# Shaping a minibinder against a Fibrobacter DUF2513 protein

The target is a DUF2513 domain-containing protein from Fibrobacter, possibly a single domain of it.

Target sequence: MERDMDLVREILLDIESVPAGCDWEHKDYGRNEDTVYEHIQIMKQAGLVSGGIHEGSGGRFPVSVKITWNGYEFLDASRDSKVWNSVKQKAMDSGVSLTFDVLLNALKMAAQTLDKLF

Starting binder, 88 residues: SKERVKQQIRDQIQLLHELKRLLRQAQAGVGGAAEAFRQQKEKLMAAVRAADLDPDFAAMIVENVEGMDSELGYYYIFHQLNKYKRSL

Structure prediction before any mutation:
Amino acid sequence: MERDMDLVREILLDIESVPAGCDWEHKDYGRNEDTVYEHIQIMKQAGLVSGGIHEGSGGRFPVSVKITWNGYEFLDASRDSKVWNSVKQKAMDSGVSLTFDVLLNALKMAAQTLDKLF
Amino acid sequence: SKERVKQQIRDQIQLLHELKRLLRQAQAGVGGAAEAFRQQKEKLMAAVRAADLDPDFAAMIVENVEGMDSELGYYYIFHQLNKYKRSL
């Protein structure tokens, strides 16, 4: 399964919207449940979220999924949708595989370019 | 109506969140928390039984609340309630 970085951003935005003391509930984001759960697991491996997906006799379900400090850094860097879409388009045009590290560095470079113009 | 049932489930989720809080307190040895936890179970089970839910679903939720002794049990019930609400 190829990583969907738009889905990662959508999930992070949604978890951010959950009030303190409440728990994130699963949504489909226009994808199937297996795809969403697999992305939660990848995001955990990348250090963007804590908690995870429990697998047991009762099926699969989210457990204590929270954004980590690194998850907030990624989310903040990706927050402007025009910058996000531009960085993704340049990565796709160059044929570079989209990873969290690649996108984060590209987003930081885009922000540095804007700073130099001011 | 579907919106009435969704609100009943939101109310149940609020009761369930309190149940998680009380479980944590009971596990930490806070005085009175174990009794409050049992009382909160009764309150949640009564709310589920009184709601306009599918009877088999309601019975499954009541059974899981009665047997709840861990945060994993909380997350399972939370998942099932939200899944049911989304299907309405």

The target's site combines a loop, Cys22 to Lys27, carrying acidic Asp23 and Glu25, with a strand surface around His54, Phe61 and Val63. The binder faces it with helix 4 and with positions 17 and 20 of helix 1. All structures and binding outcomes here are computed predictions, not measurements.

Each round edits the reference, the best design so far.

## Round 1

Q: Binder Tyr76 rests against target Gly58 and Phe61, and Asn82 against target Glu25. Tighter or looser binding after Y76L/N82R?

A: Much looser, by prediction. Leu76 keeps target Phe61 but loses Gly58, while Arg82 still meets target Glu25. Binder Phe78 also loses target Trp24, so reduced packing may be responsible.

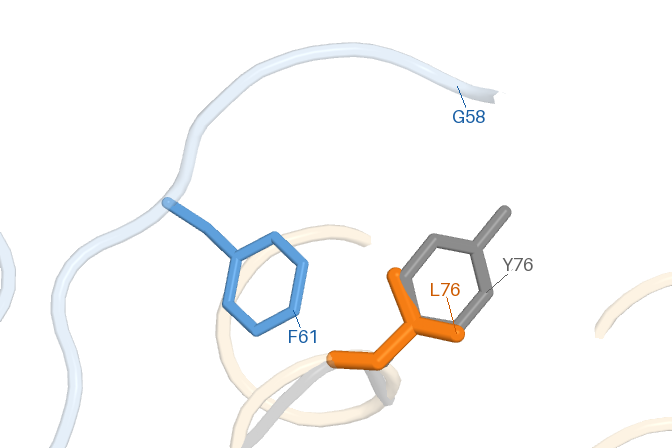
Y76L beside target Gly58 and Phe61, with the old side chain gray, the new orange and the target's residues blue. Dashes in these pictures mark polar contacts in a single prediction; some don't hold up in repeat predictions, and the text doesn't count them.

## Round 2

Q: Binder Lys20 forms a salt bridge with target Asp23, and Tyr76 covers target Gly58 and Phe61. What does K20A/Y76F do to the interaction?

A: It loosens the predicted interaction. Ala20 loses the bridge, and Phe76 touches only target Phe61. Either the missing charge or the missing hydroxyl could matter.

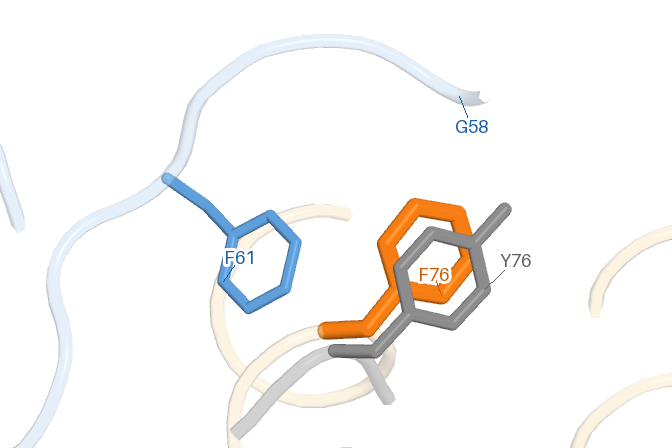
Y76F beside target Gly58 and Phe61.

## Round 3

Q: Binder Phe78 lies across target Asp23, Trp24 and Glu25, and Asn82 meets that glutamate. What is the effect of F78E/N82R on binding?

A: Strongly negative, as modelled. No reliable placement emerges, but a carboxylate beside two target acids plausibly causes repulsion.

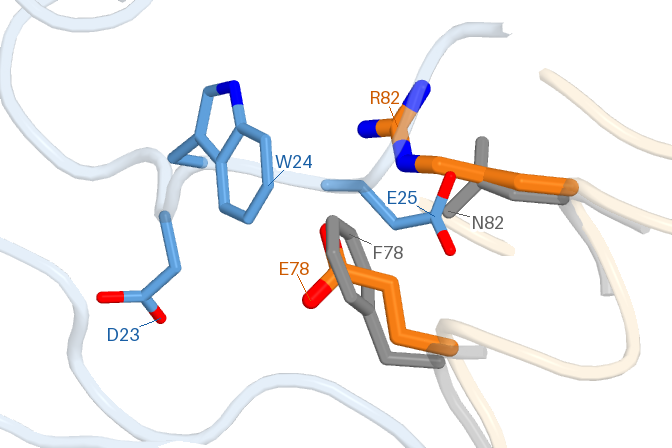
F78E/N82R near target Asp23, Trp24 and Glu25.

## Round 4

Q: Binder Tyr74 packs against and hydrogen-bonds to target Asp23, while Arg86 bonds to target His26's backbone. Would Y74K/R86H give a better binder?

A: No, a worse one is predicted. Lys74 forms a salt bridge with target Asp23, and His86 hydrogen-bonds to target Glu25. These apparently cannot replace the lost packing and backbone bond.

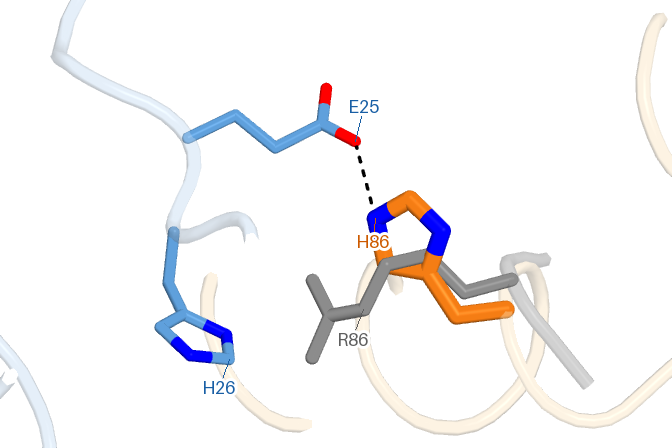
R86H beside target Glu25 and His26.

## Round 5

Q: Binder Leu72 sits against target His54 and Phe61, and Phe78 covers the acidic loop. Does L72E/F78N help, hurt or change nothing?

A: It badly hurts predicted binding. Glu72 trades packing for a hydrogen bond to target His54, and Asn78 only grazes the loop. Both sites probably miss the lost surface contact.

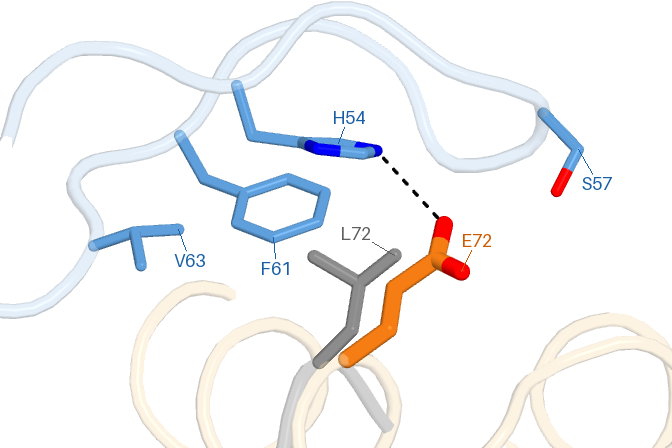
L72E among target His54, Ser57, Phe61 and Val63.

## Round 6

Q: Binder Lys20 and Phe78 contact the acidic loop, while Leu72 and Tyr76 share target Phe61. With K20L/L72E/Y76I/F78Y, would binding remain the same?

A: No, it is expected to fall sharply. The docking is uncertain, though losing a salt bridge and putting charge beside target Phe61 are plausible causes.

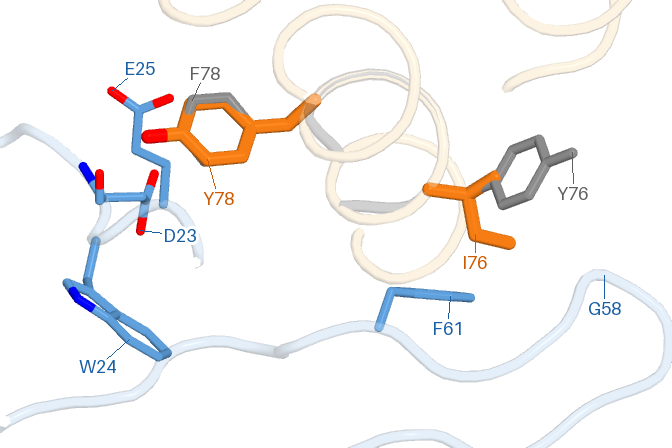
F78Y/Y76I overlaid on the reference pose, near target Asp23, Trp24, Glu25 and Phe61.

## Round 7

Q: Binder Tyr74 engages target Asp23, and Asn82 touches target Glu25. Tighter or looser after Y74H/N82Y?

A: Looser, in the prediction. His74 keeps the hydrogen bond without the packing, and Tyr82 still touches target Glu25. As with lysine, a polar link alone may be insufficient at position 74.

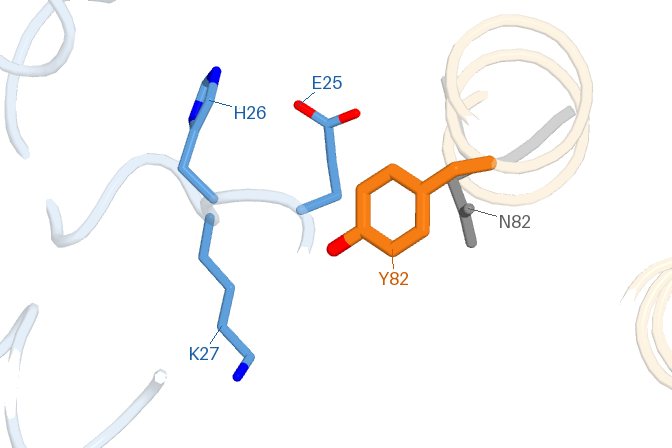
N82Y beside target Glu25, His26 and Lys27.

## Round 8

Q: Binder Tyr74 and Tyr75 both hydrogen-bond to target Asp23, and Tyr75 packs against target Asp23, Phe61, Val63 and Ser64. What does Y74A/Y75F do?

A: It weakens the modelled interaction. Phe75 keeps its packing, but both hydrogen bonds go, as does binder Arg86's bond to the target backbone. Ala74 has no lasting contact, making it the likelier culprit.

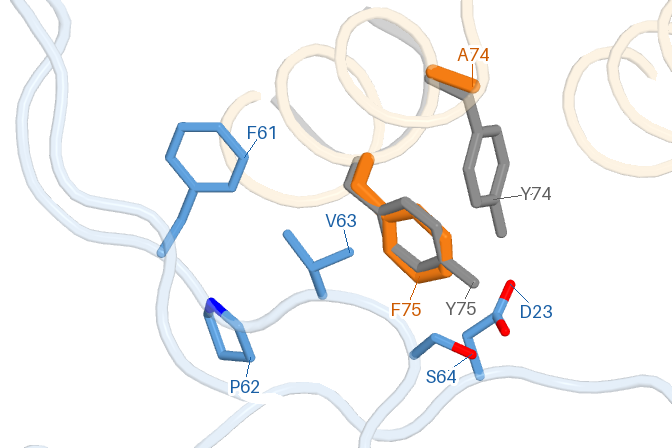
Y74A/Y75F near target Asp23, Phe61, Val63 and Ser64.

## Round 9

Q: Binder Phe78 spans target Asp23 to Glu25, while Lys83 has no consistent partner. What is the effect of F78H/K83Q?

A: Positive, by prediction, and this becomes the reference. His78 touches only target Asp23, Gln83 brushes target Glu25 and His26, and binder His79 gains packing and a hydrogen bond with Glu25. That bond also appears in losing variants, so the contacts explain the gain only partly.

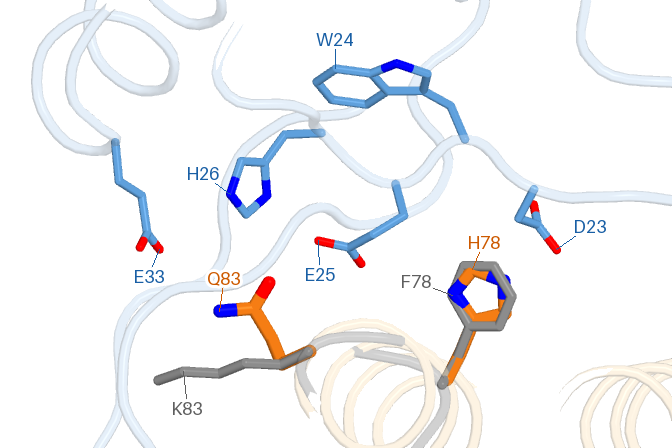
F78H/K83Q near target Asp23, Trp24, Glu25 and His26.

## Round 10

Q: Binder Tyr75 links target Asp23 to the strand surface, while Asn82, Gln83 and Arg86 lie along target Glu25 and His26. Would Y75D/N82Q/Q83M/R86F give a better binder?

A: No, the predicted binder is far worse and has no dependable placement. Asp75 is suspect, since it replaces a ring with negative charge beside target Asp23.

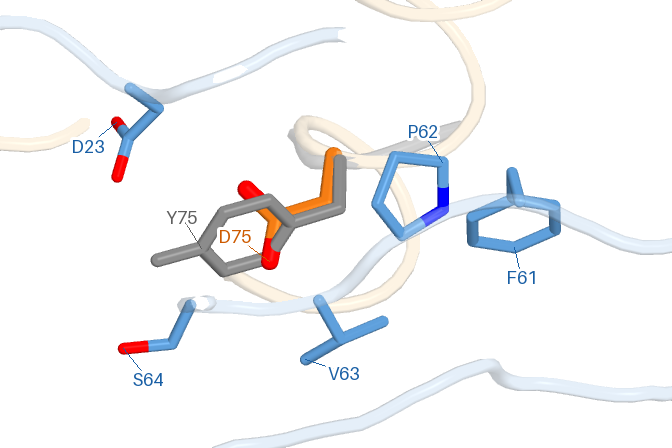
Y75D overlaid on the reference pose, near target Asp23, Phe61 and Val63.

## Round 11

Q: Binder Lys20 pairs with target Asp23, Tyr75 and Tyr76 meet target Phe61, and Asn82 meets target Glu25. How does K20H/Y75I/Y76M/N82H rate: helpful, harmful or neutral?

A: Very harmful to computed binding. The new contacts cannot be trusted, but removing two neighbouring rings probably strips away important packing.

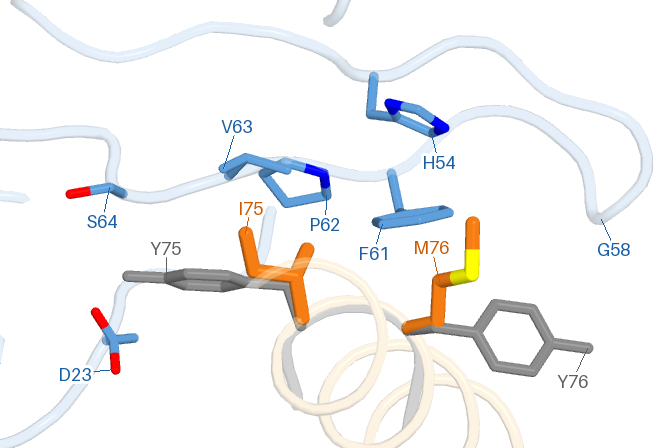
Y75I/Y76M overlaid on the reference pose, near target Asp23, Gly58, Phe61 and Val63.

## Round 12

Q: Binder Leu72 meets target His54 and Phe61, Gln80 grazes target Gly58, Gln83 brushes the acidic loop, and Arg86 bonds to target His26. With L72I/Q80F/Q83K/R86L, would binding stay the same?

A: No, it is predicted to decrease. Ile72 swaps target His54 for Val63, Phe80 covers target Gly58 and Gly59, and Lys83 pairs with target Glu33. However, Leu86 hardly reaches target His26, and binder His79 loses its bond to target Glu25. Such losses may outweigh the additions.

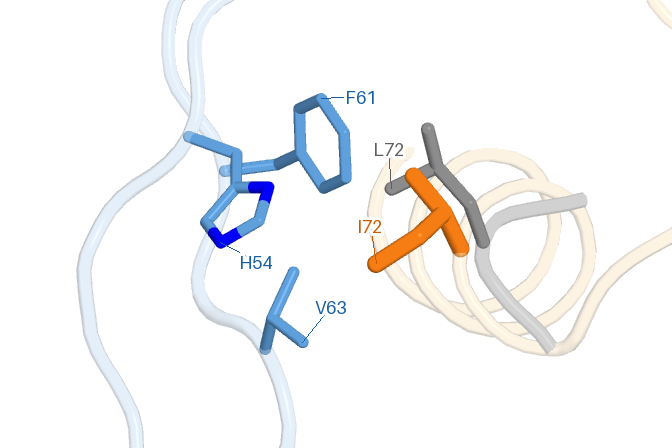
L72I beside target His54, Phe61 and Val63.

## Round 13

Q: Binder His17 rests on target Cys22, and Gln83 skims target Glu25 and His26. Tighter or looser after H17V/Q83N?

A: Neither, really: predicted binding holds, and the reference stays. Val17 just reaches target Gly21, and Asn83 has no stable contact, suggesting that the old contacts contribute little here.

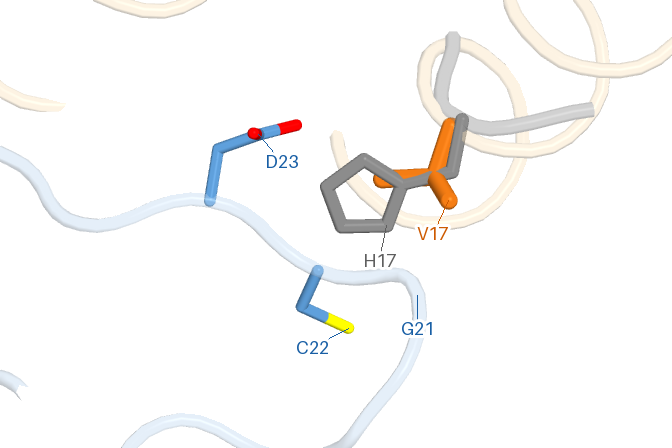
H17V near target Gly21, Cys22 and Asp23.

## Round 14

Q: Binder His17 touches target Cys22, and Tyr75 bonds to target Asp23 while covering the strand surface. What does H17Y/Y75F do to the interaction?

A: It tightens the predicted interaction, and both edits carry forward. Tyr17 stays on target Cys22, and Phe75 keeps its packing without the hydrogen bond. That hydroxyl seems dispensable, although no new contact accounts for the gain.

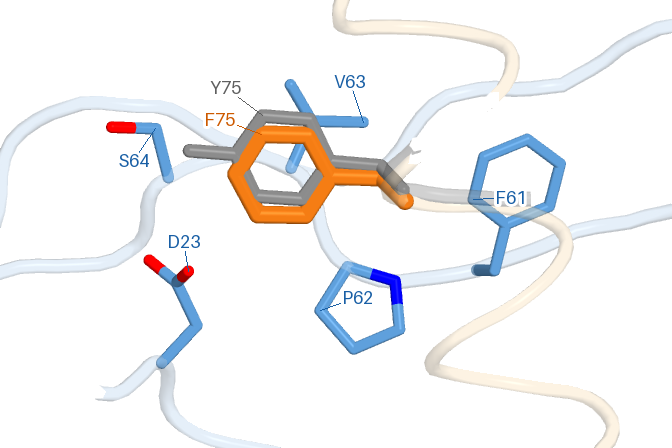
Y75F among target Asp23, Phe61, Val63 and Ser64.

## Round 15

Q: Binder Tyr17 meets target Cys22, Leu72 and Phe75 share target Phe61, and Asn82 touches target Glu25. What is the effect of Y17V/L72F/F75M/N82T?

A: Strongly negative by prediction, with no convincing bound arrangement. Since round 13 tolerates Val17, losing the ring at 75 or crowding at 72 seems a likelier cause.

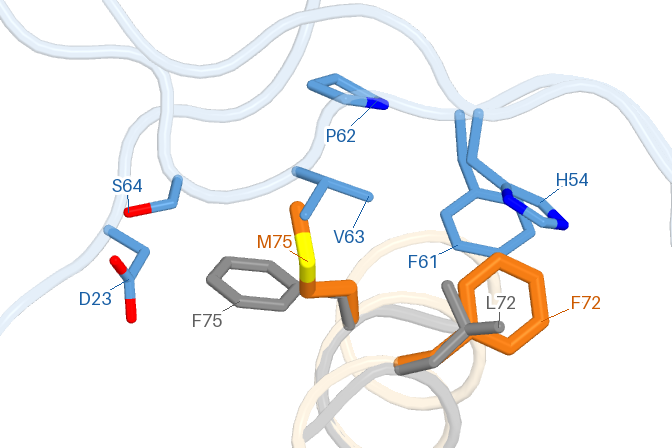
F75M/L72F overlaid on the reference pose, near target Asp23, His54, Phe61 and Val63.

## Round 16

Q: Binder Ser70 sits in a loop without a steady partner, Phe75 spans both target patches, His78 touches target Asp23, and Arg86 bonds to target His26's backbone. Would S70T/F75W/H78F/R86F give a better binder?

A: Yes, a better one is predicted, and it becomes the reference. Thr70 remains unengaged, Trp75 keeps the same partners, Phe78 regains target Trp24 and Glu25, and Phe86 lies against target Glu25 and Lys27. Binder Tyr17 adds a bond to target Asp23's backbone. Broader aromatic packing may explain the gain, but no edit is isolated.

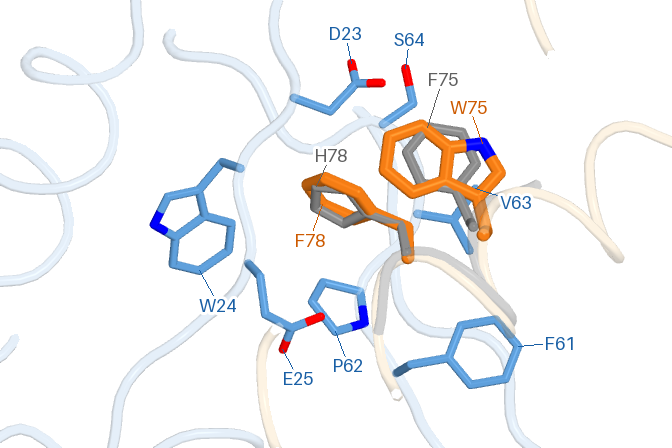
F75W/H78F near target Asp23, Trp24, Glu25, Phe61 and Val63.

## Round 17

Q: Binder Tyr17 and Lys20 hold target Asp23, Leu72 meets target His54 and Phe61, and Asn82 touches target Glu25. Does Y17K/K20E/L72M/N82E help, hurt or change nothing?

A: It greatly hurts modelled binding and leaves the placement uncertain. The target's acidic loop probably repels both new glutamates.

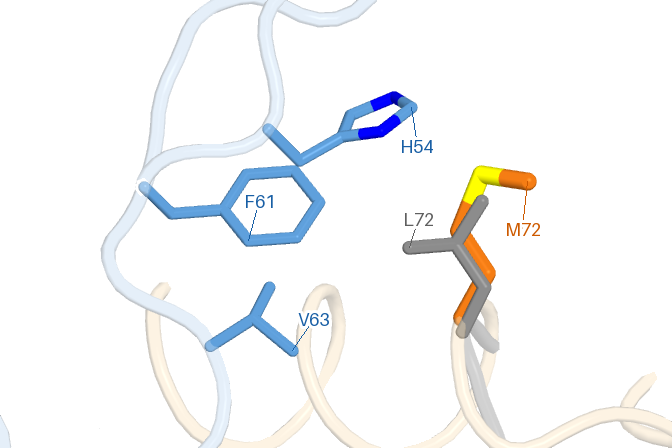
L72M overlaid on the reference pose, near target His54, Phe61 and Val63.

## What this target wants

The best design comes from round 16. It carries H17Y/S70T/Y75W/K83Q/R86F and is predicted to bind far better than the start.

Final sequence: SKERVKQQIRDQIQLLYELKRLLRQAQAGVGGAAEAFRQQKEKLMAAVRAADLDPDFAAMIVENVEGMDTELGYWYIFHQLNQYKFSL

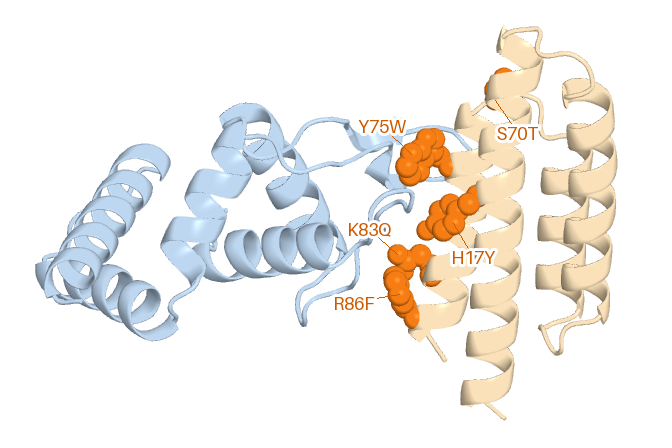
The final complex, with the target pale blue, the binder pale orange and side chains that differ from the start as orange spheres.

Because the edits come in groups, preferences at single positions remain inferences. The predictions favor an aromatic face on binder helix 4. Position 75 suits a ring, here tryptophan, spanning target Asp23, Phe61, Val63 and Ser64. Binder Leu72 and Tyr76 add packing around target Phe61, and phenylalanine or histidine at 78 meets the acidic loop.

They also favor surrounding target Asp23 with binder Tyr17, Lys20 and Tyr74, which combine packing, charge and hydrogen bonds. Binder His79 and Gln83 hydrogen-bond to target Glu25, while Asn82 and Phe86 pack against it.

The predictions disfavor acidic side chains at binder positions 20, 72, 75, 78 and 82, non-aromatic replacements at 74 to 76, and giving up the Lys20 salt bridge.